A tryptophan on a loop is the most distinctive residue of the site we are looking at, on a WGR domain-containing protein from Okeania. Our binder is a nanobody. Every structure and binding outcome here is a computer prediction, and nothing has been measured.

Here is the target: MEEKNEVMSIKKASLRYQDEKSDKVYEVEIVYHGWNKYQVNFSYGRTGRKLKSDTKTKTPVSLNEAETIFDELVNYKQKRGYNISDFQHIYYEYLLEISLPERQKIIN

And here is our starting binder: QLQLVESGGGLVQAGGSLRLSCTASGSADFMGWFRQGPGKEREFVAVIDLVRGITYYVDSVKGRFTISRDNAKNTLYLQMNSLKSEDTAVYYCAAQRFRNILKTYWGKGTRVTVSS

Backbone model:
């Protein structure tokens, strides 16, 4: 269940802000829900604590729209002093199992 | 190989209700309903993300149709209420696994006719 959930997230970035008084995380992911329906979800809070979660996309969007929103969120947090601590492109697991032409169909 | 068998279609008066069922021969990550009306292309009706429990509907059926699953029976349902003549179609159960999103498994369909 938990491992399957992580595989179903096609792109995930974990970002961390740390200074003398703060240690907090921001996580953003693109989640596939079937048949060209994607959500961009985010979580935030103190490192090691239960995170608050919400979505930028109450109504599902296309992959291109999801990637745009994802990139905007990551860029915004980096400009505010967060650094990427982990980046996963779980989508590539499908690319490793299929030929290059098929990979281009999924990306496009 | 994943096989899907639909049932529950039939003739119903406008304003009536039907419940469609779809039994799957194995597991899937996403399941849904599509329909094809006379002279029309197959269109999306509803989907459930079986991992996260999240559902989505086409706007024309929101508030009238409910997609659900009985995990114990490996069966997907579509409860159709307040049926209209434009809901007349062959309804198809569909399944997809995240491991290969280029593959959709289709049932053979069940016919729903809504008379005025």

We number each chain sequentially, without an antibody scheme. That tryptophan is the target's W35, between strands carrying Y32 and H33 on one side and K37 and Q39 on the other.

## Mutant 1: T104→I

T104→I, applied to the starting design, yields a looser predicted binder. The threonine both rests against the target's W35 and hydrogen-bonds to it, while the mutant cannot be placed reliably. Isoleucine keeps the branched shape but lacks the hydroxyl, so the hydrogen bond probably matters.

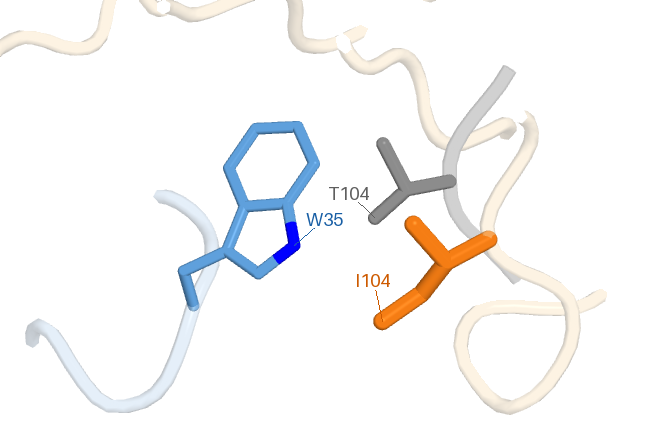
T104→I beside target W35, with the old side chain gray, the new one orange and the target blue. Dashes in these pictures mark polar contacts in a single prediction; the text goes by what most predictions agree on, which may be fewer bonds.

## Mutant 2: F98→Y

F98→Y appears detrimental to predicted binding. The phenylalanine lies against the target's V7, M8, I10 and Y32. We have no trustworthy pose for tyrosine, but this largely greasy patch may offer its hydroxyl no partner.

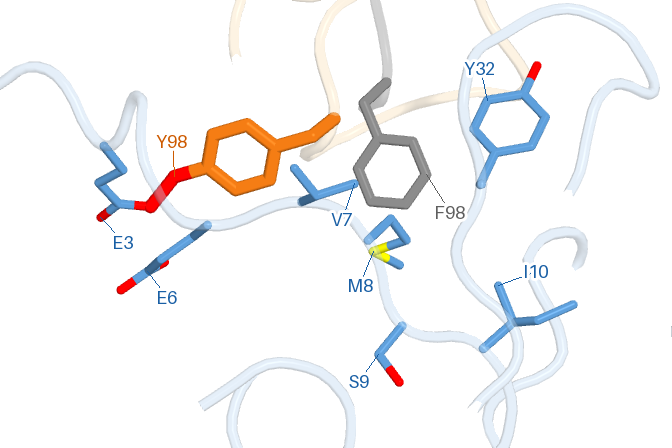
F98→Y, with target V7, M8, I10 and Y32.

## Mutant 3: F98→I

If the binder takes on F98→I, its engagement will likely be impaired. Where the mutant sits is uncertain. Isoleucine is hydrophobic too, so the patch around target I10 and Y32 seems to prefer phenylalanine's reach and flat shape.

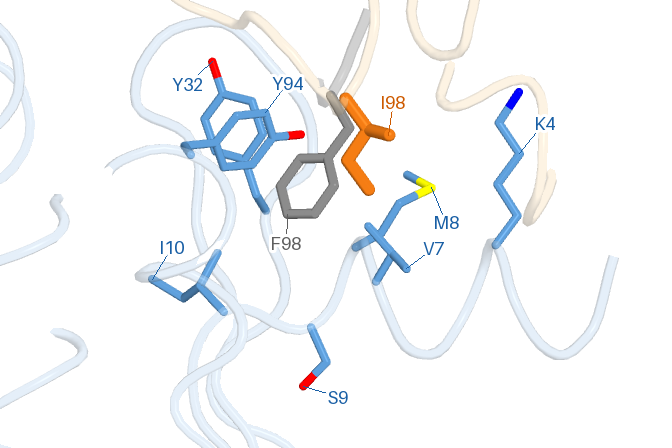
F98→I overlaid on the earlier pose, near target M8, I10 and Y32.

## Mutant 4: Q96→I and F98→M

Together, Q96→I and F98→M yield a looser modelled binder. The glutamine hydrogen-bonds to target Y32 and leans on W35. Isoleucine cannot make that bond, and methionine removes the ring at 98, but with two substitutions and an unsettled pose we cannot divide the blame.

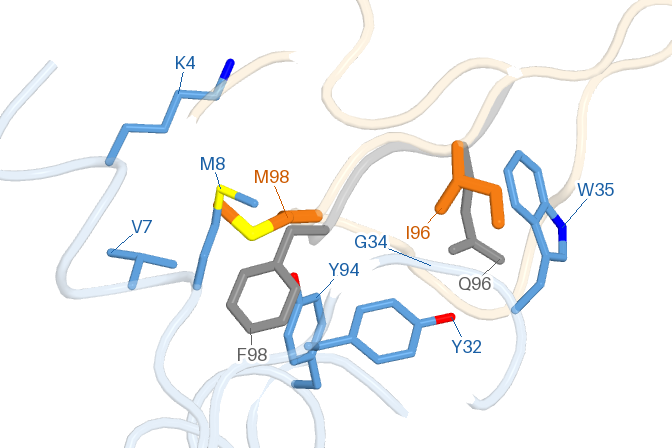
Q96→I and F98→M overlaid on the earlier pose, near target M8, Y32 and W35.

## Mutant 5: F30→V

F30→V appears harmful to computed binding. This ring spans the target's M8 and the whole stretch from Y32 to W35. The mutant's contacts are unclear, though valine is presumably too short to bridge them.

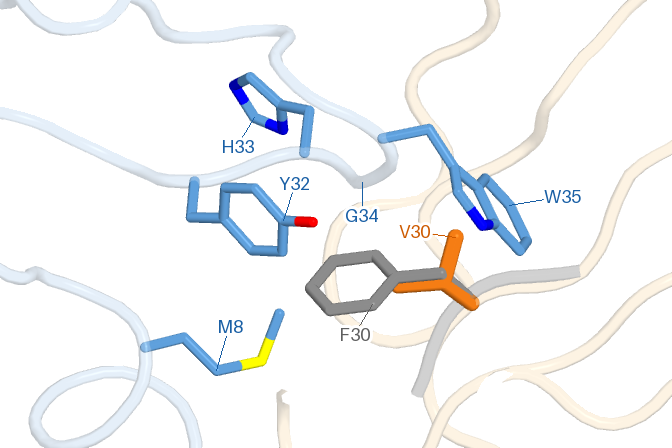
F30→V overlaid on the earlier pose, with target M8 and Y32 through W35.

## Mutant 6: A95→L

With A95→L, we expect enhanced engagement, and this becomes the best design so far. Alanine and leucine both only graze target W35, and binder R99 loses its backbone hydrogen bond to target Y94. The contacts do not explain the gain.

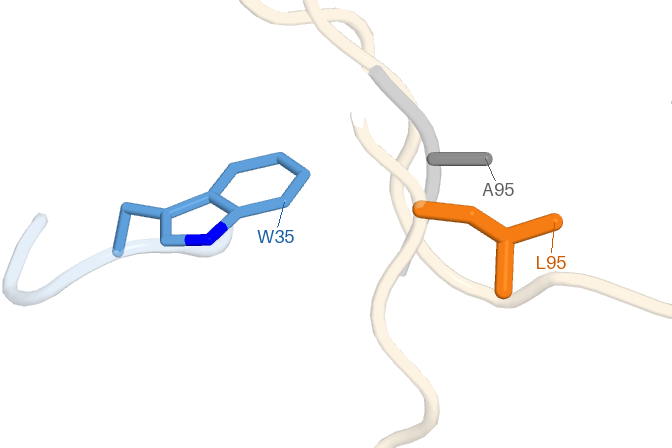
A95→L, with target W35.

## Mutant 7: Q96→Y and L102→W

Q96→Y and L102→W, applied to the L95 design, yield a much looser predicted binder. Here Q96 hydrogen-bonds to target Y32 and the W35 backbone, while L102 merely brushes target E102 and I106. No dependable pose emerges. Lost bonds or crowding by either ring could be responsible.

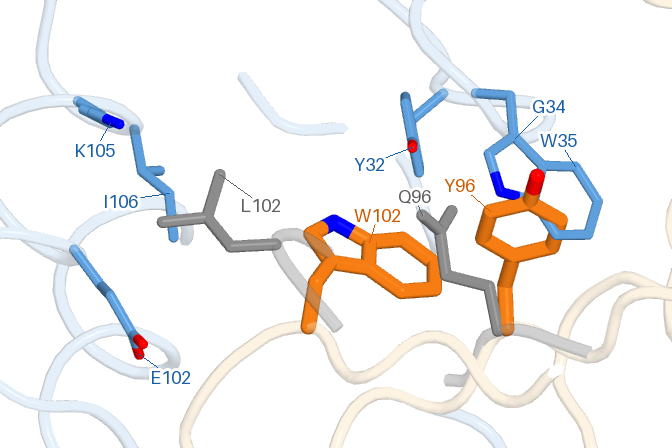
Q96→Y and L102→W overlaid on the earlier pose, near target Y32, W35, E102 and I106.

## Mutant 8: Q96→F

Q96→F alone appears severely detrimental to predicted binding. We cannot place the ring with confidence, but we have now isolated position 96. Glutamine's slim, hydrogen-bonding side chain apparently suits target Y32 and W35 far better than another aromatic does.

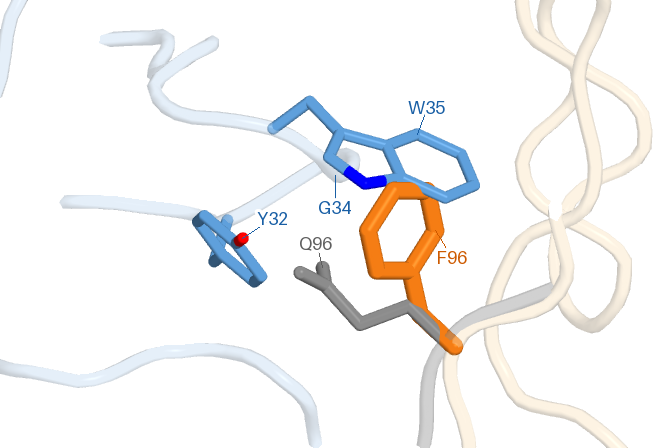
Q96→F overlaid on the earlier pose, with target Y32, G34 and W35.

## Mutant 9: F30→V

If the L95 design takes on F30→V, its engagement will likely be badly impaired. F30 still reaches from target M8 to W35, and the valine mutant again has no clear placement. Leucine at 95 does not seem to make that ring dispensable.

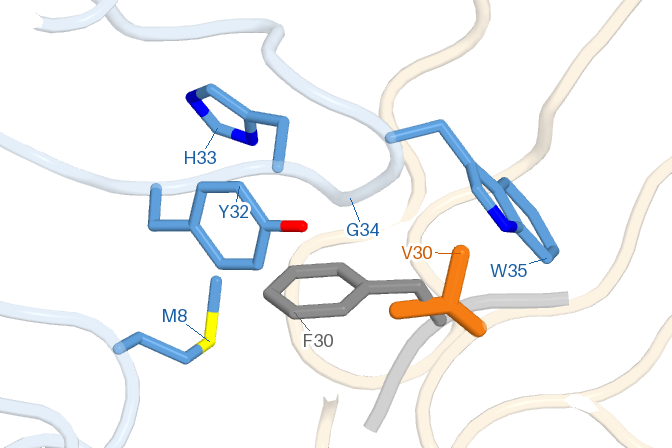
F30→V, with target M8 and Y32 through W35.

## Mutant 10: I54→W

I54→W yields a much tighter predicted binder, and we carry it forward with L95. Isoleucine scarcely reaches the target's H33 and Q39. Tryptophan lies against both, extends to K37 and P60, and hydrogen-bonds to Q39. Its broad ring, which carries a hydrogen-bond donor, plausibly suits this partly polar surface.

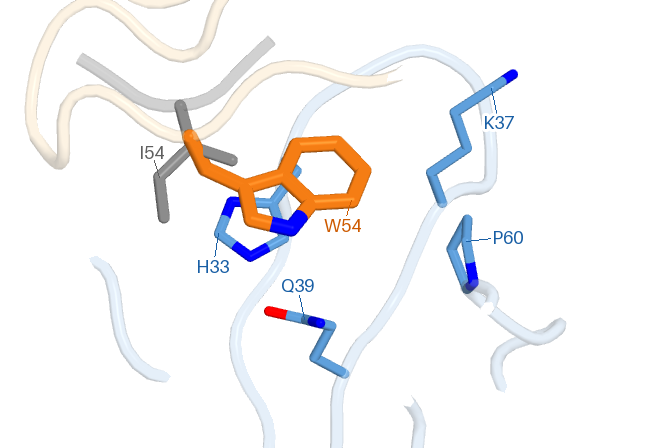
I54→W, with target H33, K37, Q39 and P60.

## Mutant 11: R52→Y

R52→Y appears unfavorable for modelled binding. Arginine hydrogen-bonds to the target's N5 backbone and S9, and touches V31. Tyrosine contacts M8 and V31 but makes neither bond, and binder F98 loses contact with target Y94. The new packing probably fails to repay those losses.

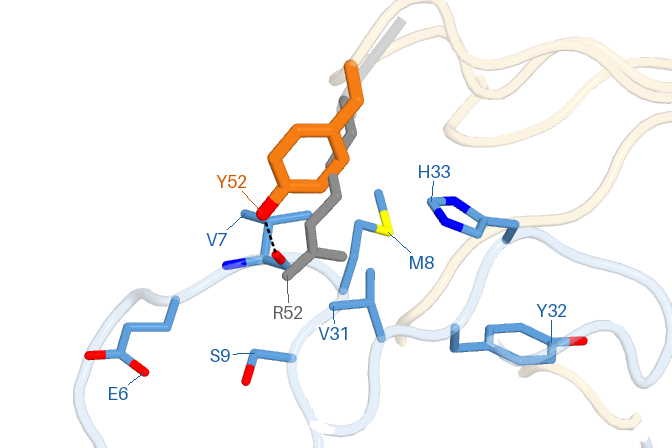
R52→Y, with target M8, S9 and V31.

## Mutant 12: G32→D

With G32→D, engagement is expected to suffer greatly. The binder's glycine sits just within reach of target W35. The mutant's pose is unresolved, but aspartate may force both bulk and charge into a space with room for neither.

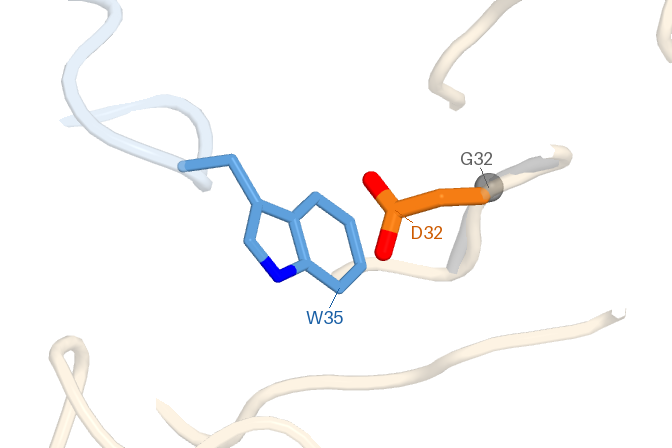
G32→D overlaid on the earlier pose, beside target W35.

## Mutant 13: A94→P

A94→P yields a far looser computed binder. The alanine's methyl group nestles against target W35, and we get no reliable picture with proline. Because proline restricts the backbone and lacks an amide hydrogen, it may distort the framework supporting that contact.

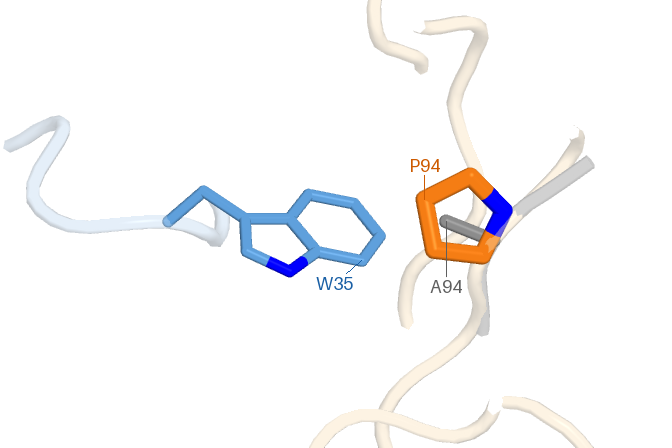
A94→P overlaid on the earlier pose, beside target W35.

## Mutant 14: D49→N and V51→N

D49→N and V51→N together appear beneficial to predicted binding, and both join the best design so far. N49 keeps aspartate's packing and hydrogen bond with target H33 and adds a bond to the Y32 backbone, perhaps because an amide can donate where a carboxylate cannot. N51 keeps valine's contact with target M8 but drops N5, while binder W54 loses target K37. The added bond is a tempting explanation, but neither substitution is tested alone.

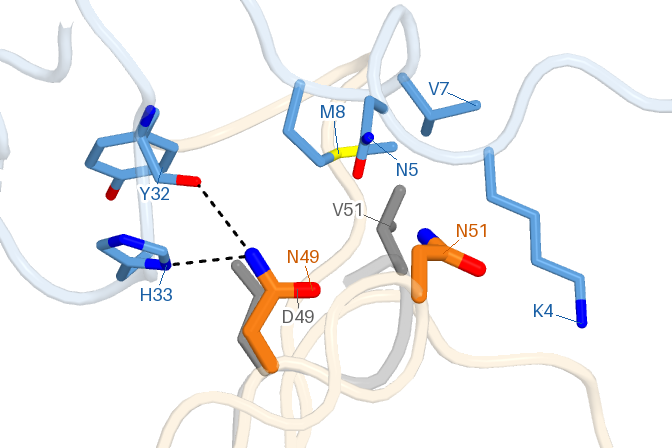
D49→N and V51→N, with target N5, M8, Y32 and H33.

## Mutant 15: R52→Y

If this updated binder takes on R52→Y, its engagement will likely be preserved, and we stay with arginine. R52 now has a salt bridge to target E29 besides its bonds to N5 and S9. Tyrosine gives these up and again contacts M8 and V31, but this time it hydrogen-bonds to the M8 backbone, and binder I101 gains contact with target L96. Those additions may explain why the same substitution fares differently here.

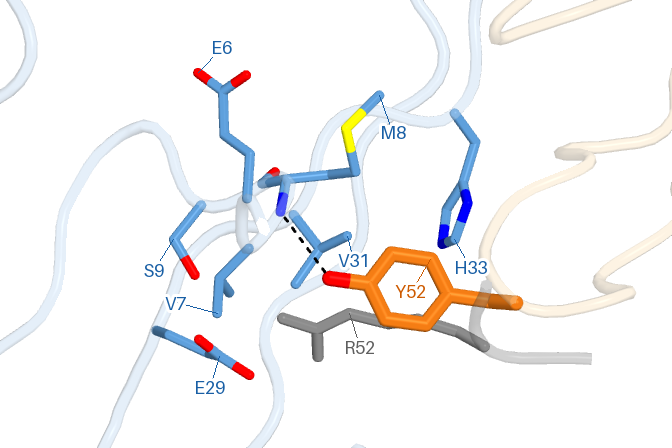
R52→Y, with target M8, S9, E29 and V31.

## Mutant 16: F30→M and I101→F

F30→M and I101→F yield a much looser predicted binder. F30 covers target M8 and Y32 through W35, and I101 rests on target Y32 and Y91. The new arrangement is uncertain. A cost for losing the ring at 30 would fit the valine mutants, but crowding at 101 could also contribute.

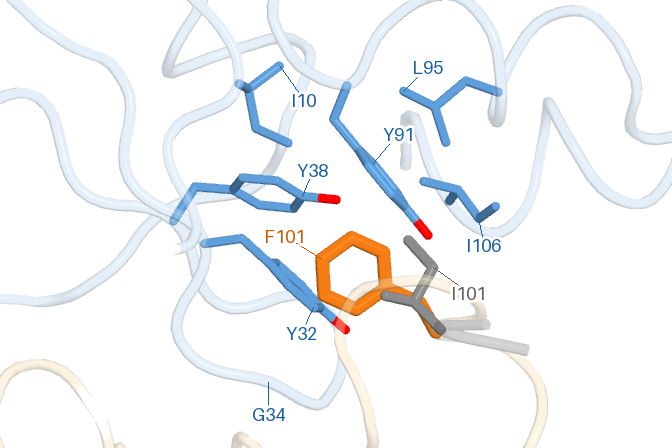
I101→F overlaid on the earlier pose, near target I10, Y32 and Y91.

## Mutant 17: R99→K

R99→K appears inconsequential for predicted binding, so R99 stays. Arginine only skims target Y94, and lysine makes no lasting contact, which suggests that this side chain contributes little.

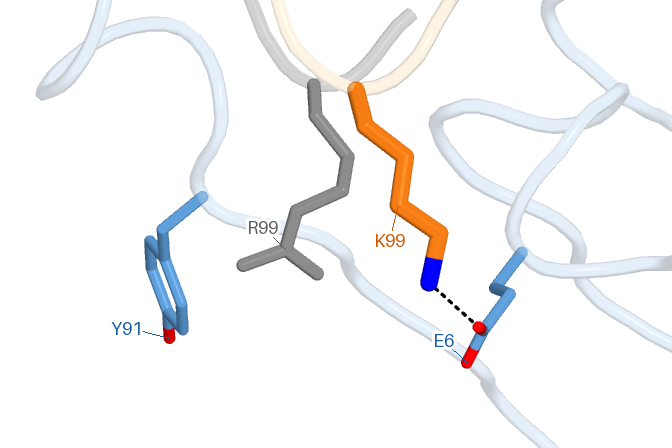
R99→K, with target E6 and Y91.

## What this target wants

The best design overall carries D49→N, V51→N, I54→W and A95→L. It is predicted to bind far better than the start, with moderate confidence in its modelled interface.

Here is its sequence: QLQLVESGGGLVQAGGSLRLSCTASGSADFMGWFRQGPGKEREFVAVINLNRGWTYYVDSVKGRFTISRDNAKNTLYLQMNSLKSEDTAVYYCALQRFRNILKTYWGKGTRVTVSS

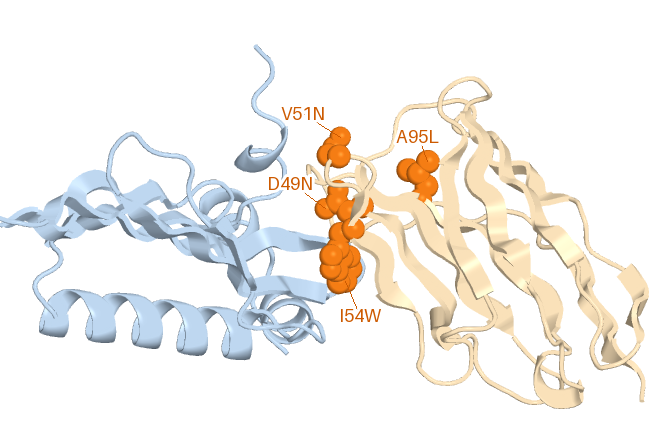
The final complex, with the target pale blue, the binder pale orange and the side chains changed from the start as orange spheres.

So what do the predictions favor? First, surround the target's W35. The binder does this with F30, F34, V47 and A94, plus hydrogen bonds from Q96 and T104. Second, keep phenylalanine at 30 and 98 to cover the surface around target M8 and Y32. Third, put tryptophan at 54 to reach target H33, Q39 and P60, which brings the largest predicted gain.

The predictions also favor the asparagine pair at 49 and 51, a side chain that makes hydrogen bonds at 52 and, for reasons we cannot see, leucine at 95. They argue against shrinking 30, replacing the polar groups at 96 or 104 with hydrophobic ones, and putting aspartate at 32 or proline at 94, beside the target's tryptophan.